# Mutating a nanobody against Diphthamide biosynthesis protein 3

Target, Diphthamide biosynthesis protein 3: MSYDDVEIEDMEWNEELQAYTYPCPCGDLFQITKDDLKLGEEIARCPSCSLYITVIYNIEDFSDHNRNNKPLQPSNPQSLTVA

Starting nanobody, numbered sequentially along the chain: QVQLQESGGGLVQAGGSLRLSCAASGSYDRLITDGWYRQAPGKEREFVAGISGSGSTAYADSVKGRFTISRDNAKNTVYLQMNSLKPEDTAVYYCAVWVRYYYSSSGGGRTTEQYWGQGTQVTVSS

All structures and effects on binding described here are computed, not measured.

## 1. I32E, R100L and R110K

The first candidate combines I32E in CDR1 with R100L and R110K in CDR3, and it ranks better than the starting design. Binder E32 rests against target Y22 and P23, as the isoleucine did. At binder position 100, a hydrogen bond to the backbone of target D10 gives way to leucine packing against that residue.

Binder K110 loses the arginine's salt bridge to target E12 but keeps the hydrogen bonds to the backbone of target E9 and M11, and its packing spreads from D10 to both neighbours. A close fit may matter more here than pairing charges, though no single mutation can take the credit. All three are carried forward as the running best.

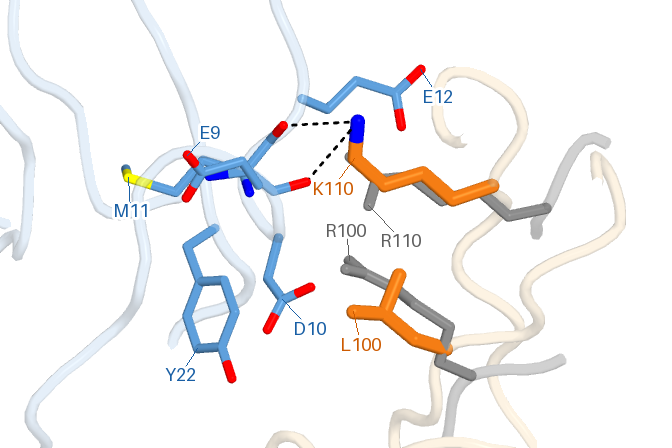
R110K and R100L are shown with target E9, D10, M11 and E12, with old side chains in gray, new ones in orange and target residues in blue. Each close-up shows one of several predicted models, with close polar atoms joined by dashes; the description keeps to bonds found in a majority of the models.

## 2. T57D

T57D, in CDR2, is predicted to be neutral. Threonine and aspartate both only graze target Y3, so the added charge probably has little to act on. The running best keeps T57.

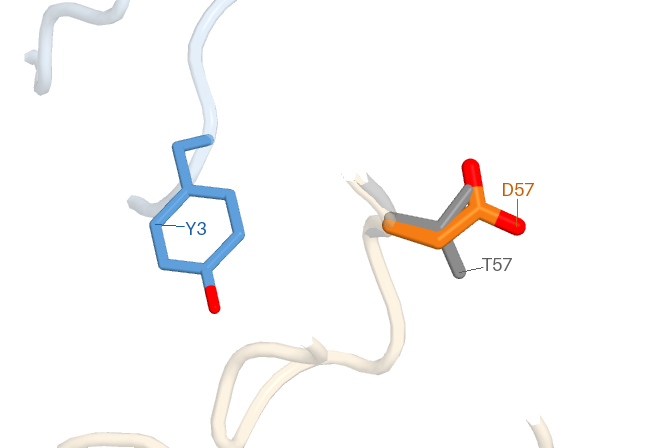
T57D is shown with target Y3, with the old binder overlaid on the new pose.

## 3. G53E

With G53E in CDR2, the modelled interface deteriorates. The glycine makes only faint contact with target D4, and glutamate brings a negative charge close to that aspartate. Losing glycine's small size and backbone freedom may be costly in itself, with repulsion adding to the cost. G53 stays.

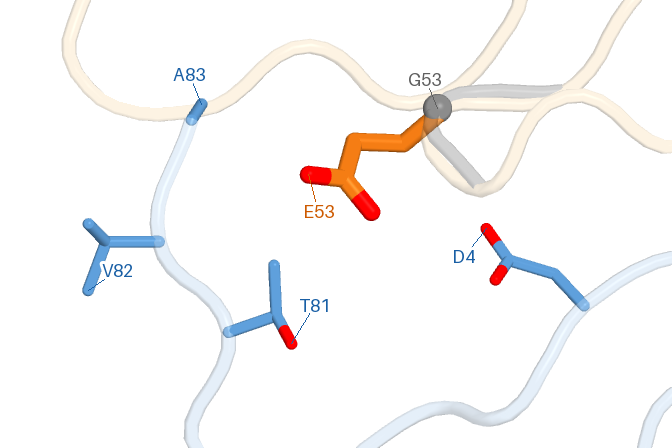
G53E appears with target D4, T81, V82 and A83, with the old binder overlaid on the new pose.

## 4. S56R

The CDR2 mutation S56R is predicted to be beneficial. Serine lies against target Y3 and hydrogen-bonds to its backbone. Arginine gives up that bond but packs against target M1 and Y3, hydrogen-bonds to both the backbone and side chain of target S2, and forms a salt bridge with target D5.

Its long reach and positively charged tip seem well matched to this acidic stretch near the target's N-terminus. R56 joins the running best.

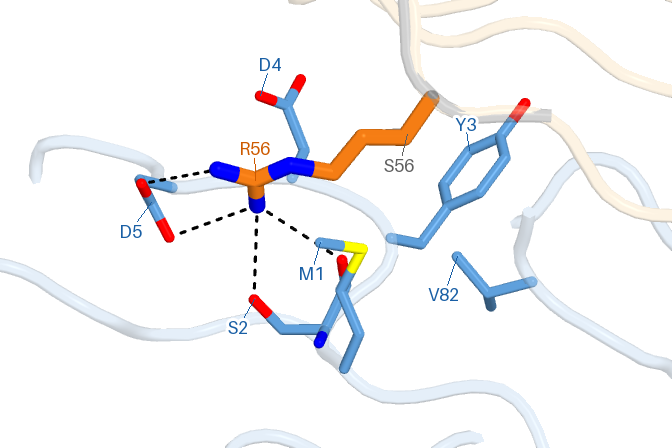
S56R is shown with target M1, S2, Y3, D4 and D5, with the old binder superimposed on the new pose.

## 5. I51V

Shortening a CDR2 side chain with I51V is predicted to be harmless. The pose shifts, yet the hydrogen bond to target Y3 survives. That bond comes from the binder's backbone, which may be why a similar side chain serves equally well. With nothing gained, the running best retains I51.

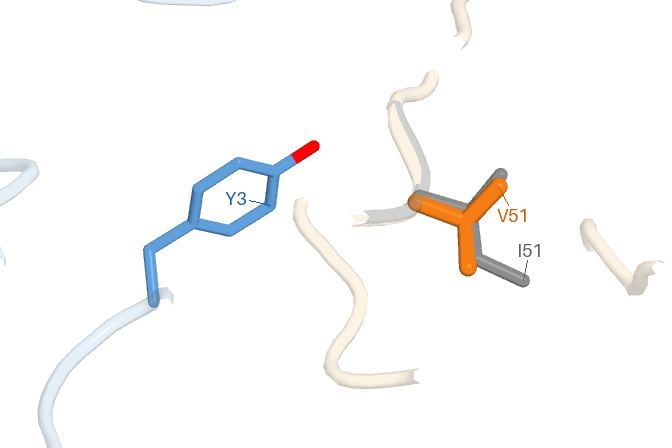
I51V is shown with target Y3.

## 6. R56D

The candidate carrying R56D in CDR2 ranks worse. Aspartate still lies against target Y3, but the contact with target M1, the hydrogen bonds to target S2 and the salt bridge to target D5 disappear, and the binder moves. A short, negative side chain presumably has neither the reach nor the charge for this site. R56 is kept.

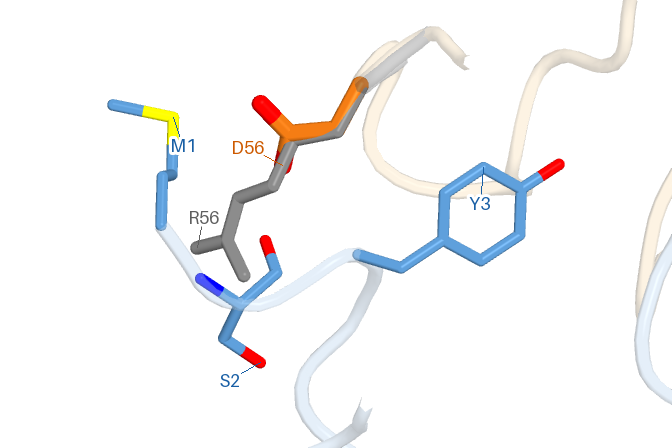
R56D appears with target M1, S2 and Y3, with the old binder overlaid on the new pose.

## 7. S54T

S54T, in CDR2, leaves the ranking about where it was. Threonine preserves serine's hydrogen bond to target D4 and adds some packing against it. Both residues offer a hydroxyl, and the extra methyl group apparently contributes little. The running best keeps S54.

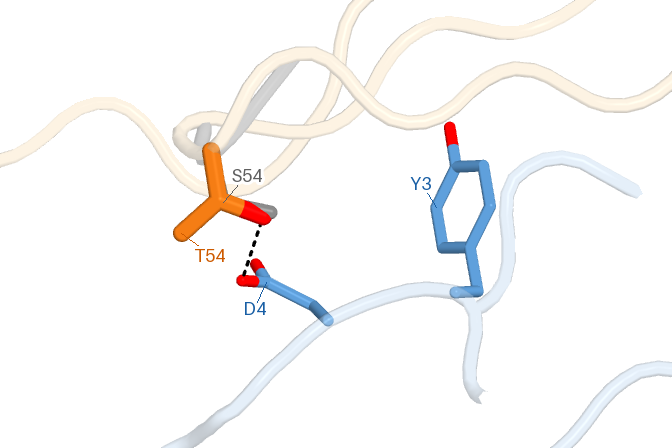
S54T is shown with target Y3 and D4, with the old binder superimposed on the new pose.

## 8. S52D

S52D, also in CDR2, is predicted to be strongly deleterious. Serine nestles against target Y3 and D4, hydrogen-bonding to Y3 through its own backbone and to the Y3 backbone through its hydroxyl.

The aspartate variant cannot be placed reliably on the target, so its contacts are unknown. A reasonable inference is that this closely fitted spot needs a small hydrogen-bond donor, and aspartate is both larger and an acceptor. S52 stays.

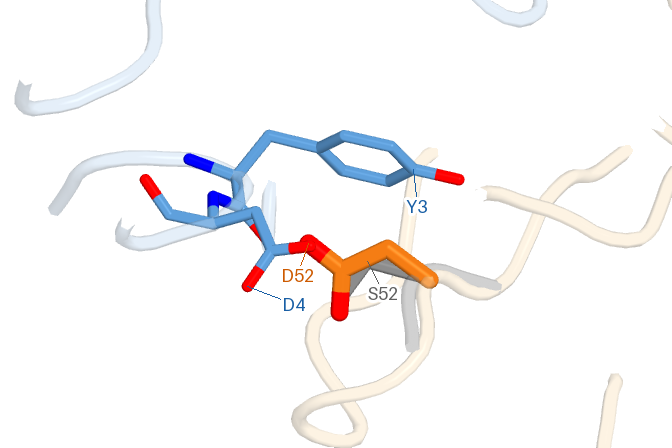
S52D is shown with target Y3 and D4, with the variant overlaid on the earlier design's pose.

## 9. Y59F

Removing a hydroxyl from CDR2 with Y59F is predicted to be neutral. Neither ring makes lasting contact with the target, which fits the lack of an effect. The mutation is not carried forward.

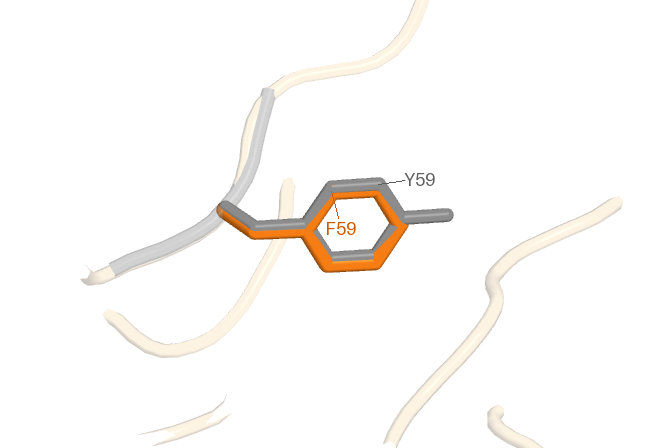
Y59F is shown with the old binder overlaid on the new pose and no target residue near enough to draw.

## 10. G53D

G53D in CDR2 ranks worse than the running best. Like glycine, aspartate only brushes target D4, but the pose changes. The direct contacts do not explain the loss; as with G53E, the loop may accommodate a side chain poorly here. Glycine is retained.

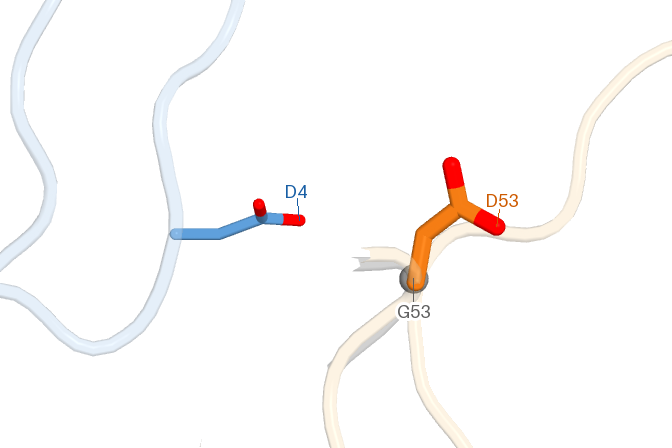
G53D appears with target D4, with the old binder superimposed on the new pose.

## 11. E32H, G53S and S54Y

When E32H in CDR1 is combined with G53S and S54Y in CDR2, the modelled interface deteriorates. Binder H32 keeps the packing against target Y22 and P23 and adds a hydrogen bond to Y22. Binder S53 gains a hydrogen bond to target D4, while binder Y54 loses the one its serine made and leans on target D5.

The binder also repositions, and its K110 no longer packs against target D10 and M11. New local bonds can thus come with losses elsewhere. The blame cannot be assigned to one mutation, and none is kept.

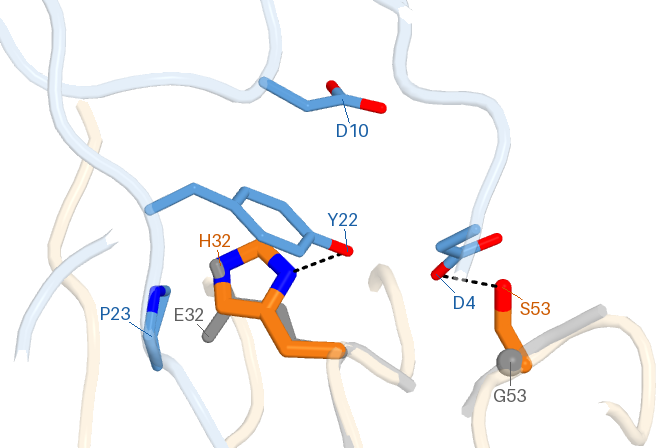
E32H and G53S are shown with target D4, D10, Y22 and P23, with the old binder overlaid on the new pose.

## 12. S54G, W98K and T112A

This candidate joins S54G in CDR2 to W98K and T112A in CDR3, and it ranks far worse. In the running best, S54 hydrogen-bonds to target D4, W98 packs against target P23 and T112 skims that proline. The variant has no dependable pose. Aromatic rings pair well with proline, so losing W98 is a plausible cause, but it is not tested alone. All three mutations are dropped.

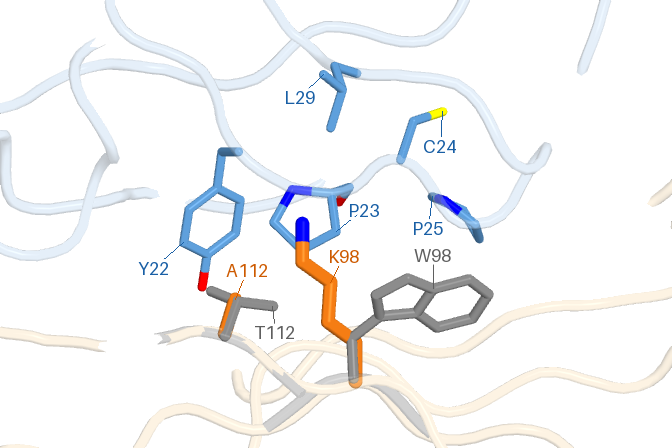
W98K and T112A appear with target Y22, P23, C24 and P25, with the variant overlaid on the earlier design's pose.

## 13. G53W

Placing tryptophan in CDR2 with G53W is predicted to be very harmful. Like glycine, tryptophan hardly engages target D4, but the pose shifts. It is uncharged, so charge repulsion cannot be the common explanation at this position. A need for glycine's compactness or flexibility would fit all the substitutions, with the bulkiest faring worst. G53 remains.

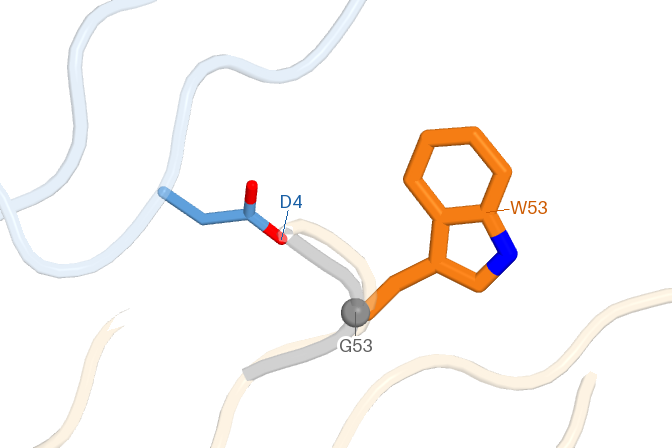
G53W is shown with target D4.

## 14. A58T

With A58T in CDR2, the modelled interface deteriorates sharply. Both residues pack against target Y3 and L51, so the contact partners alone do not explain it. The pose shifts, suggesting that a branched side chain crowds a space suited to a methyl group. A58 stays.

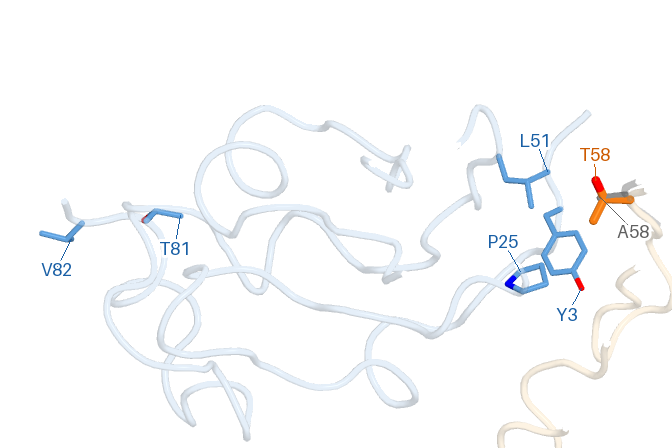
A58T is shown with target Y3, P25 and L51.

## 15. E32I

E32I restores the starting CDR1 residue and is predicted to be helpful. The pose adjusts, while the partners remain target Y22 and P23. Their largely nonpolar rings probably suit isoleucine better than a charged glutamate. The first candidate may therefore have improved despite I32E. The running best now carries I32.

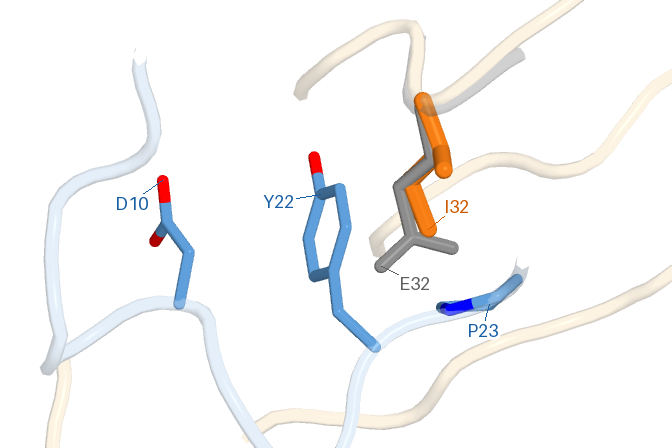
E32I is shown with target D10, Y22 and P23.

## 16. S52M

S52M in CDR2 ranks far worse. Methionine loses serine's hydrogen bonds to target Y3 and, in an altered pose, packs against target D4, F30 and L51. Binder R56 gains a salt bridge to target D4 and a hydrogen bond to target Y52. Binder R30 meets target M1 but loses its salt bridge to target D10, and binder T33 and I51 lose their hydrogen bonds to target Y3. The small serine appears to hold a wider network in register, and it is kept.

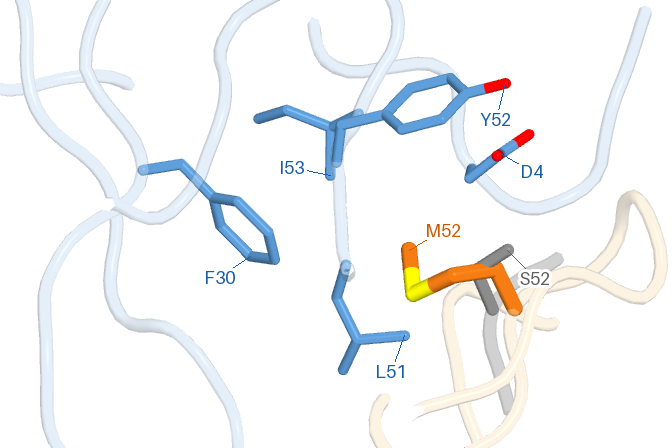
S52M appears with target D4, F30, L51 and Y52, with the old binder overlaid on the new pose.

## 17. T33V

T33V in CDR1 is predicted to be highly deleterious. Valine has nearly threonine's shape and still rests against target P25, but it cannot make the hydrogen bond to target Y3. This points to the hydroxyl as the important feature. T33 is retained.

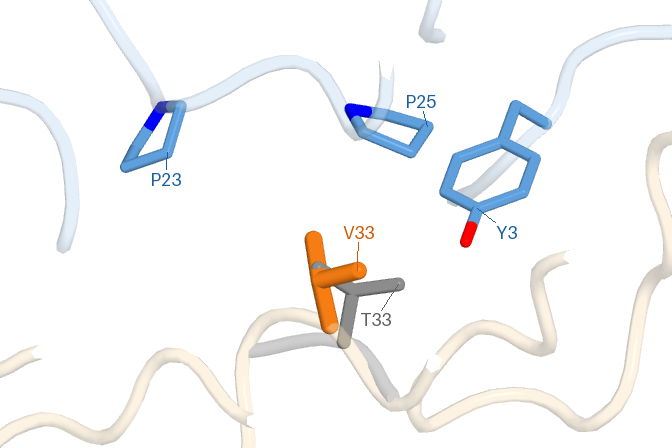
T33V is shown with target Y3, P23 and P25, with the old binder superimposed on the new pose.

## 18. T112M

T112M in CDR3 ranks about the same as the running best. Threonine scarcely reaches target P23, whereas methionine packs against target M11, Y22 and P23. The contacts do not explain why this brings no gain. T112 stays.

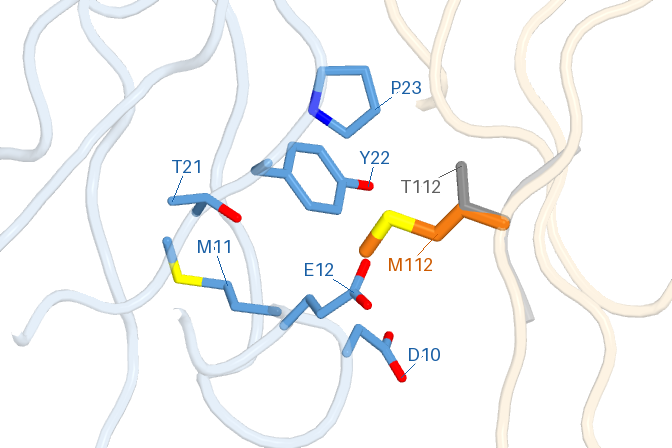
T112M is shown with target M11, Y22 and P23.

## The resulting design

The overall best carries S56R, R100L and R110K. It ranks far better than the start, and its interface is predicted with confidence.

Final sequence: QVQLQESGGGLVQAGGSLRLSCAASGSYDRLITDGWYRQAPGKEREFVAGISGSGRTAYADSVKGRFTISRDNAKNTVYLQMNSLKPEDTAVYYCAVWVLYYYSSSGGGKTTEQYWGQGTQVTVSS

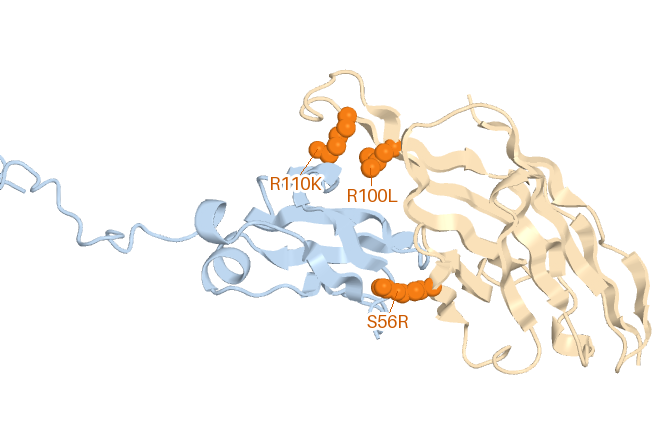
The whole final complex shows the target in pale blue, the binder in pale orange and side chains that differ from the start as orange spheres.

## What this target wants from a binder

Around target Y3 and D4, the predictions favor small, precisely placed binder residues: hydroxyls at T33 and S52, glycine at 53, serine or threonine at 54 and alanine at 58. Binder position 51 contributes through its backbone and accepts isoleucine or valine. At 56, the predictions favor arginine, which reaches target S2 and D5.

Against target Y22, P23 and P25, the favored design offers nonpolar and aromatic surfaces from I32, W98 and the framework residues Y37 and F47. Along target E9 to M11, it uses a salt bridge from R30, packing from L100 and hydrogen bonds from Y102 and K110, although none of these four is tested alone.

The predictions argue against acidic residues at binder positions 32, 52, 53 and 56, extra bulk at 52, 53 and 58, and removal of the T33 hydroxyl.